Student: What is the target?

Tutor: A eukaryotic protein containing a cupin type-2 domain. The site is a patch of strands and neighbouring loops, mixing charged and hydrophobic side chains.

Student: Here is the target sequence: MHAARFSGQPCLNSGALKSRRRTTFPVEFKVSMNLKIEKWDSRTLGELSRRAMLDKLQREGYNTTVYTFGPGTSFGDHSHPVDKKDAILGGRFLFRMGGEEVILEPGDQLEVPKGKTHYAECVGSEPVTFVDASKQSIL

And the starting nanobody, numbered sequentially rather than by an antibody scheme: DVQLQASGGGSVQAGGSLRLSCVASQNILSFLQIGWYRQVPGSQRERVALIFKGETYPAGSVEGRFTISRDNAKNSIYLQMNNLKPEDSAVYYCRAISDDSYWGQGTQVTVSS

Predicted starting complex, target first:
Amino acid sequence: MHAARFSGQPCLNSGALKSRRRTTFPVEFKVSMNLKIEKWDSRTLGELSRRAMLDKLQREGYNTTVYTFGPGTSFGDHSHPVDKKDAILGGRFLFRMGGEEVILEPGDQLEVPKGKTHYAECVGSEPVTFVDASKQSIL
Amino acid sequence: DVQLQASGGGSVQAGGSLRLSCVASQNILSFLQIGWYRQVPGSQRERVALIFKGETYPAGSVEGRFTISRDNAKNSIYLQMNNLKPEDSAVYYCRAISDDSYWGQGTQVTVSS
């Protein structure tokens, strides 16, 4: 399911951005990363390829669809009613979720929990190719 | 812990320029990602420009006007802000990512018409 317009409930910064008071010098604060990103392990899985990534994700029980979008394509804040992974095959894909923002590169597999609001953007000069991997809810 | 110290904010007339600096307490080559965000009261922090694996990723709203750079010897990144507009008024934060995410103290930029 591709739900770029799918409106989600804002679920930002519910305490995860609370400043810690462990500053020793300049007033800075640390925010724990809550993004779960798996890197491609070529020693275990072989050289990264579309087929290898699809095989891995399907073995994990995901339904998979491959998309390619040009530079500058963005997906405004939205959420999905199912657990997903977004797995990058090419380009640079920027994700923002839960107050955290990161650039994903080929081989990266980001867990996107159901109901979690996120934003994504194709950055850099190359198209982004990624796998939209989803699991259906169990009744 | 990583400490990030941002400076260089101030007031400027529209069309003007400012240069922000951010000094890290450790080698900036150790970060996966480092860059600038900004925030207007009541809004989320938004990306201004990032460095990731030696390449820069400006937000579309500032592309062509703002340039991020770094000086590895000084553990610093910079934001050169040209042709400033009133909508660029915000608190600017530097941020670095490794295993964790770190934010610096904000520096205010105010652009008058």

Tutor: All structures and outcomes here are computed, not measured. Each candidate edits the baseline, the best binder so far.

Student: Is aspartate 99 to threonine better, worse or a tie?

Tutor: Predicted worse. This CDR3 residue only grazes target Met33, which hardly explains why the candidate has no reliable pose.

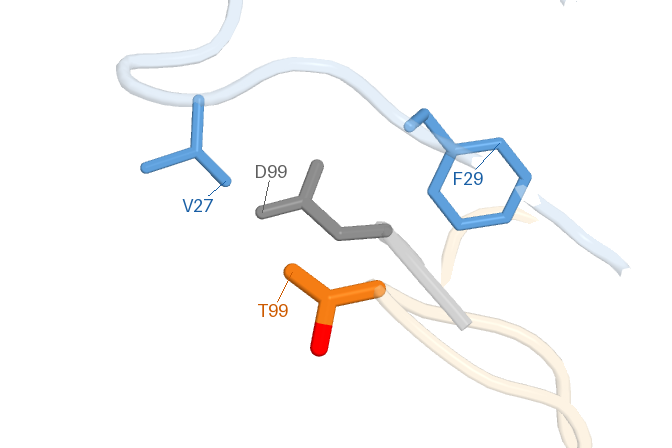
Aspartate 99 to threonine near target Val27 and Phe29, with the old side chain gray, the new orange and target residues blue. Here and below, any dashes link polar atoms that lie close in one sampled model; the description keeps to bonds found in a majority of the models.

Student: Should I worry about tyrosine 57 to asparagine with isoleucine 97 to leucine?

Tutor: Yes, predicted binding falls sharply. In CDR2, Tyr57 hydrogen-bonds to target Arg92 and packs against it, Ile103, Val123 and Gly124; CDR3's Ile97 touches target Met33. No convincing pose remains, and either edit could be responsible.

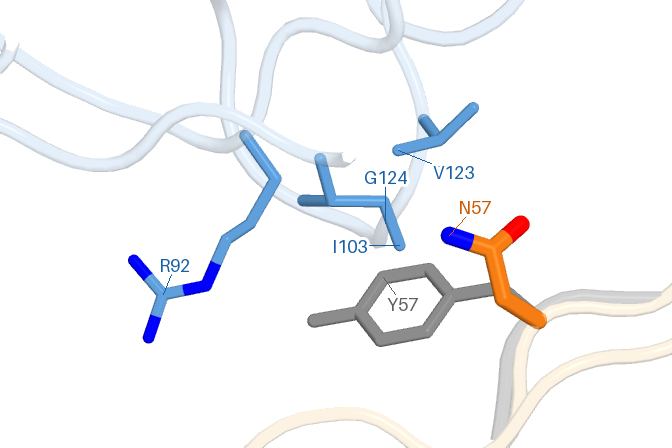
Tyrosine 57 to asparagine, overlaid on the baseline pose by target Arg92, Ile103 and Val123.

Student: Phenylalanine 52 to asparagine would impair recognition. True?

Tutor: True, severely, in the prediction. This CDR2 ring rests on target Arg92, Ile103 and Glu105. A small polar amide probably cannot replace that surface, and the pose becomes uncertain.

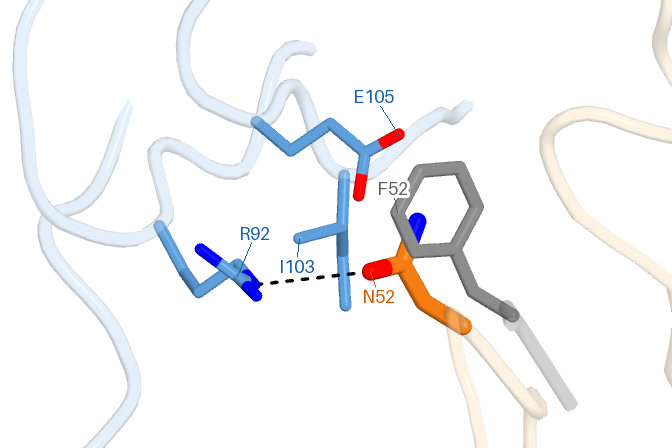
Phenylalanine 52 to asparagine beside target Arg92, Ile103 and Glu105.

Student: How would you tag glutamine 33 to phenylalanine with aspartate 100 to asparagine?

Tutor: Predicted far worse, with no dependable pose. CDR1's Gln33 hydrogen-bonds to the target backbone at Glu101 and Ile103, which a phenyl ring cannot do. CDR3's Asp100 also gives up the charge that pairs with target Lys30, so the cause is unresolved.

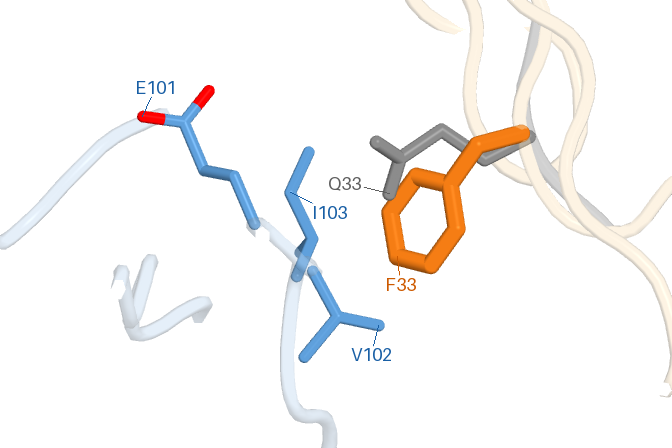
Glutamine 33 to phenylalanine, overlaid on the baseline pose by target Glu101, Val102 and Ile103.

Student: Might tyrosine 57 to glutamate wreck binding?

Tutor: Yes, a large loss is predicted, with no settled pose. Glutamate could in principle pair with target Arg92, but likely covers Ile103 and Val123 poorly.

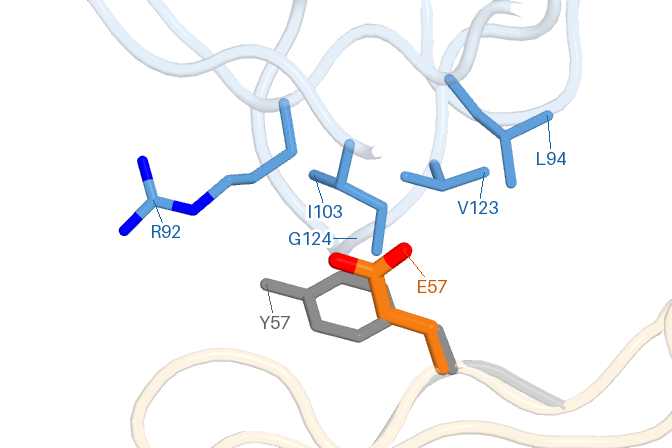
Tyrosine 57 to glutamate, overlaid on the baseline pose by target Arg92, Ile103 and Val123.

Student: True or false: glutamine 33 to tryptophan with tyrosine 57 to phenylalanine impairs recognition.

Tutor: True, predicted recognition drops steeply, leaving no trustworthy pose. A bulky ring replaces the amide that bonds to the target backbone, and position 57 loses the hydroxyl suited to target Arg92. Either could matter.

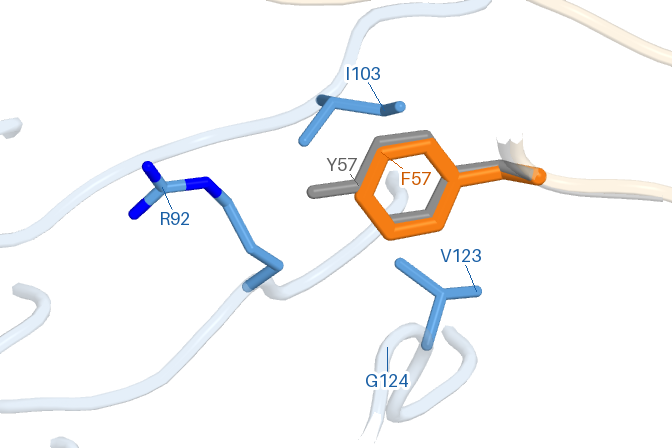
Tyrosine 57 to phenylalanine, overlaid on the baseline pose by target Arg92, Ile103 and Val123.

Student: Better, worse or tied for isoleucine 97 to leucine alone?

Tutor: Predicted better, so it joins the baseline. Leucine keeps target Met33 and adds Val102, perhaps because its branch sits farther out. Binder Arg45 gains target Phe29, while binder Phe52 leaves Glu105.

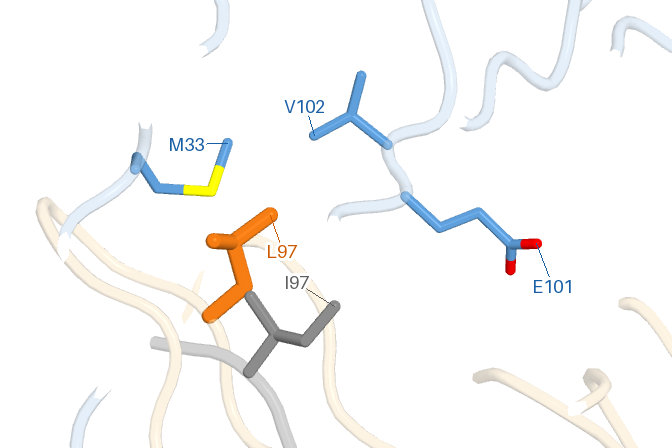
Isoleucine 97 to leucine beside target Met33, Glu101 and Val102.

Student: Is glutamine 33 to leucine cause for concern?

Tutor: Yes, predicted binding is much poorer. In this baseline Gln33 packs on target Val102 and Ile103; leucine keeps only Ile103, and binder Leu97 loses Val102 too. A polar tip may suit this strand edge better.

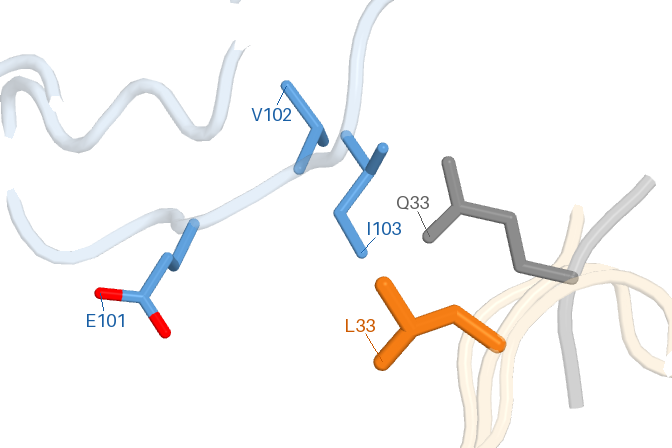
Glutamine 33 to leucine beside target Glu101, Val102 and Ile103.

Student: Isoleucine 34 to methionine would hurt recognition. True?

Tutor: Not true; predicted recognition stays about level. Neither side chain at this CDR1 position makes steady target contact. Binder Glu55 gains a salt bridge to target Arg92 amid other small changes, but the baseline stands.

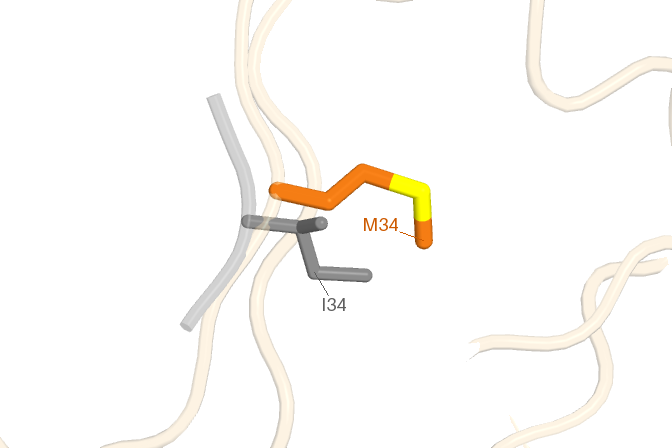
Isoleucine 34 to methionine, with no target residue close enough to draw.

Student: Which tag fits leucine 32 to arginine with arginine 95 to histidine?

Tutor: Better, by prediction, and both carry forward. CDR1's Leu32 has no steady contact. In a shifted pose, Arg32 packs on target Val102, bonds to Ile103's backbone and forms a salt bridge with Asp108, despite positive Lys39 nearby. His95 in CDR3 gives up arginine's links to target Glu100 and Glu101. Credit cannot yet be divided.

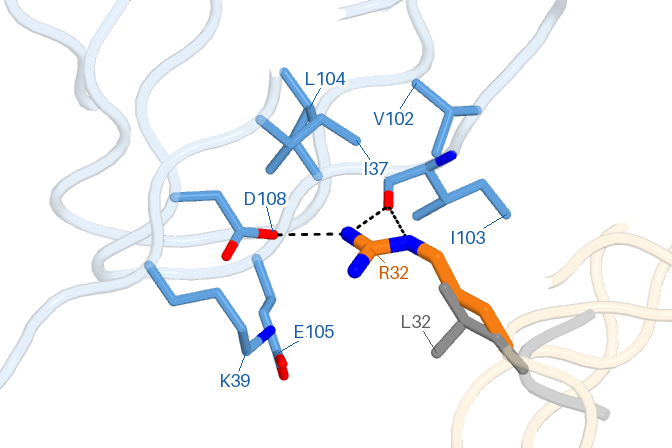
Leucine 32 to arginine beside target Lys39, Val102, Ile103 and Asp108.

Student: Should I worry about reverting arginine 32 to leucine?

Tutor: Yes, binding is predicted to worsen. Leucine merely brushes target Val102, the Ile103 and Asp108 bonds go, and the pose moves. Since binder His95 stays, this suggests Arg32 itself contributes.

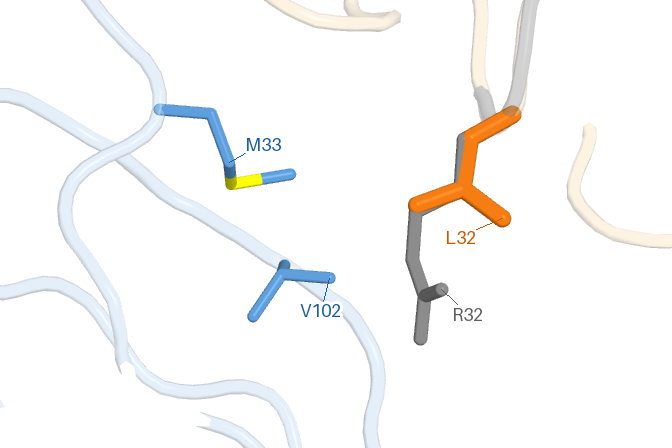
Arginine 32 to leucine near target Met33 and Val102, with the old binder overlaid on the new pose.

Student: Tyrosine 57 to aspartate would impair recognition. True?

Tutor: True, the predicted loss is large and the pose uncertain. As with glutamate, charge apparently cannot replace a ring spanning target Arg92, Ile103 and Val123.

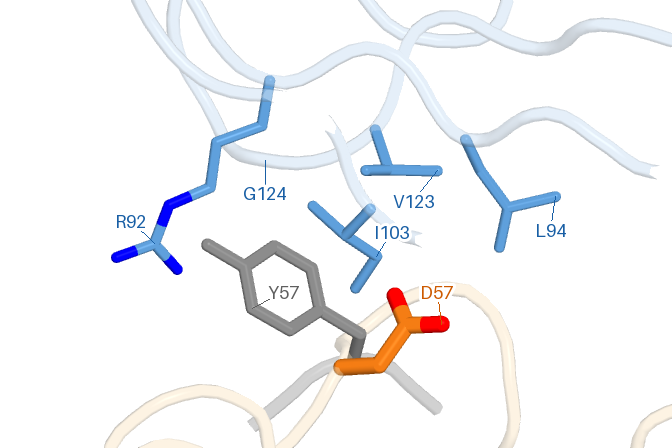
Tyrosine 57 to aspartate beside target Arg92, Ile103 and Val123.

Student: How do you rate isoleucine 34 to methionine with aspartate 100 to asparagine?

Tutor: Predicted better; both enter the baseline. Neither new residue steadily touches the target, and the salt bridge to target Lys30 goes. The pose shifts: binder Arg32 gains target Ile37, binder Gln33 regains Val102, and binder Tyr57 loses its bond to Arg92. Any benefit seems indirect, and neither edit is isolated on this baseline.

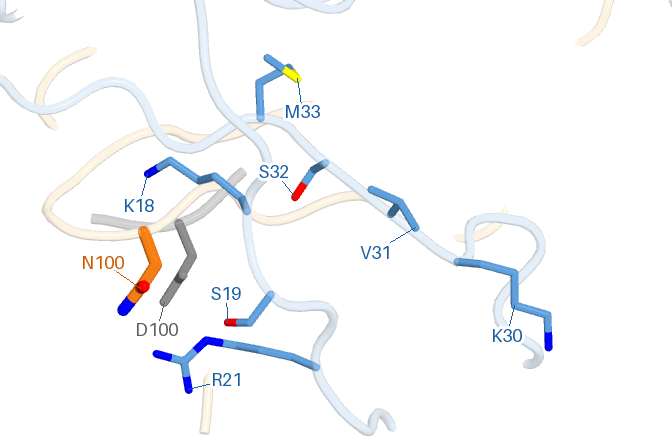
Aspartate 100 to asparagine near target Lys30, Val31, Ser32 and Met33.

Student: Could glutamate 55 to methionine with tyrosine 102 to glutamine spoil binding?

Tutor: Yes, predicted binding suffers badly, with no reliable pose. CDR2's Glu55 pairs with target Arg92, whereas CDR3's Tyr102 now lacks steady contact. The lost charge is a plausible but unproven cause.

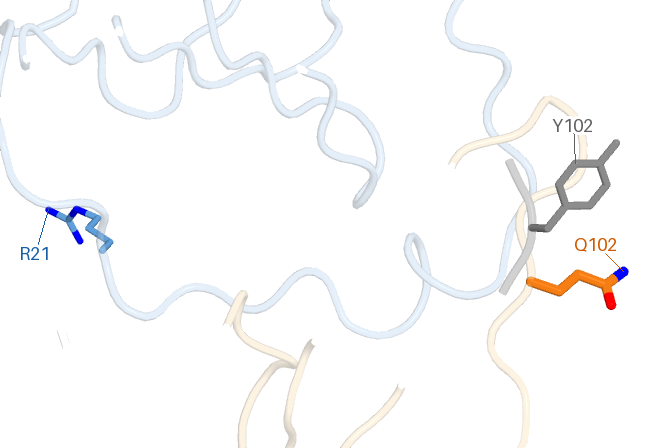
Tyrosine 102 to glutamine near target Arg21.

Student: Glutamine 33 to leucine with serine 101 to threonine impairs recognition. True?

Tutor: True, greatly, as modelled. In a different pose, Leu33 only packs on target Glu101, losing both backbone bonds. CDR3's Thr101 keeps serine's bond to target Glu100 and adds one to Gly99's backbone. Leucine's earlier result makes it the likelier cause.

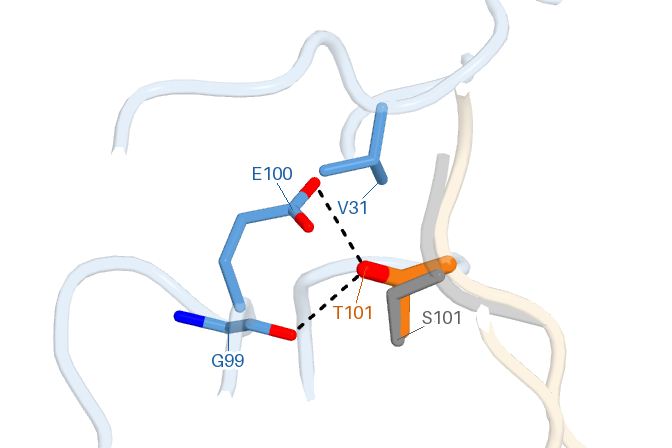
Serine 101 to threonine near target Val31, Gly99 and Glu100, with the old binder overlaid on the new pose.

Student: What tag does arginine 32 to phenylalanine get?

Tutor: Predicted worse. The pose shifts and the ring finds no steady partner, abandoning target Ile37, Val102, Ile103 and Asp108. As with leucine, hydrophobic bulk seems a poor substitute for arginine's reach and charge.

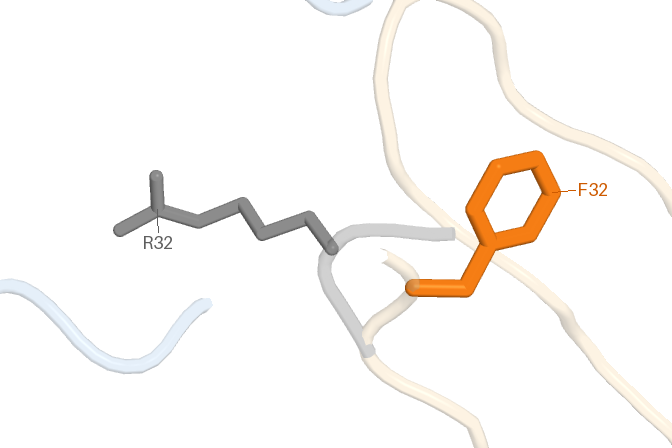
Arginine 32 to phenylalanine, with the old binder overlaid on the new pose and no target residue close enough to draw.

Student: Should tyrosine 57 to glutamate with tyrosine 102 to isoleucine worry me?

Tutor: Yes, binding is expected to be far weaker, with no convincing pose. Tyr57 packs on target Ile103 and Val123, while Tyr102 has no steady partner. Glutamate's earlier result points to position 57, without clearing the other edit.

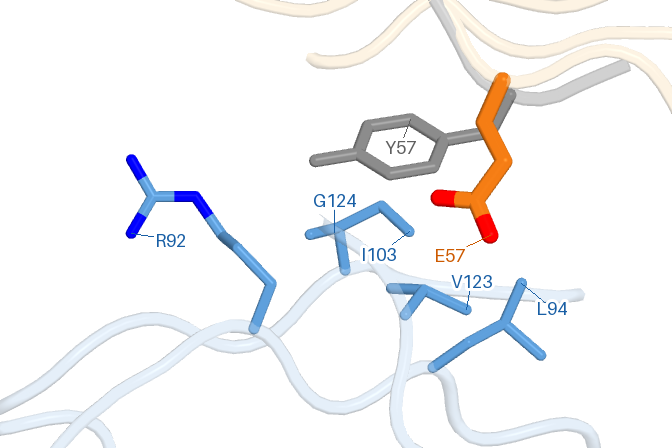
Tyrosine 57 to glutamate, overlaid on the baseline pose by target Arg92, Ile103 and Val123.

Student: Serine 101 to threonine alone would impair recognition. True?

Tutor: True, in the prediction. Threonine keeps the bond to target Glu100, packs against it and adds a backbone bond with Val31. But the pose shifts and binder Arg32 loses target Ile37. These mixed changes don't clearly explain the decline.

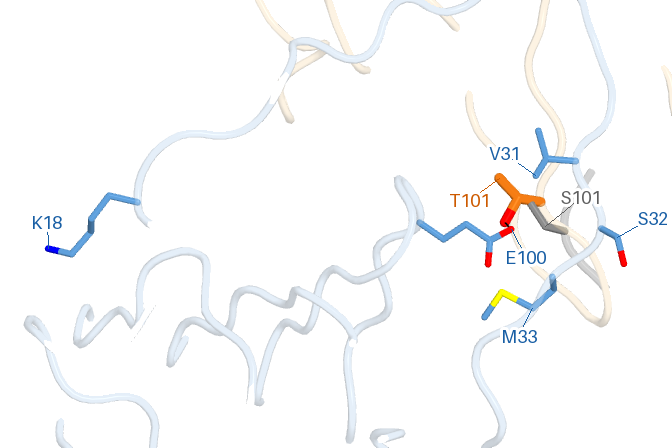
Serine 101 to threonine near target Val31, Met33 and Glu100.

Student: Which design comes out best?

Tutor: The one with Arg32, Met34, His95, Leu97 and Asn100, predicted far better than the start, with a confidently modelled interface: DVQLQASGGGSVQAGGSLRLSCVASQNILSFRQMGWYRQVPGSQRERVALIFKGETYPAGSVEGRFTISRDNAKNSIYLQMNNLKPEDSAVYYCHALSDNSYWGQGTQVTVSS

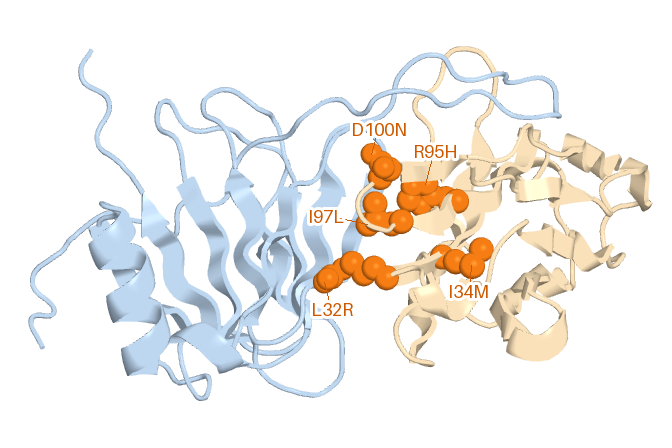
The final complex, with the target pale blue, the binder pale orange and changed side chains as orange spheres.

Student: So what does this target want from a binder?

Tutor: The predictions favor gripping the target strand from Glu100 to Ile103. In CDR1, they favor long, positive Arg32 reaching target Asp108, and Gln33's amide bonding to the strand's backbone. In CDR2, they favor aromatic Phe52 and Tyr57 over target Ile103, probably helped by negative Glu55 pairing with target Arg92. In CDR3, they favor hydrophobic Leu97 against target Val102 and small Ser101 bonding to target Glu100. They argue against hydrophobic replacements at binder positions 32 and 33, asparagine at 52, acids at 57, and threonine at 99 or 101.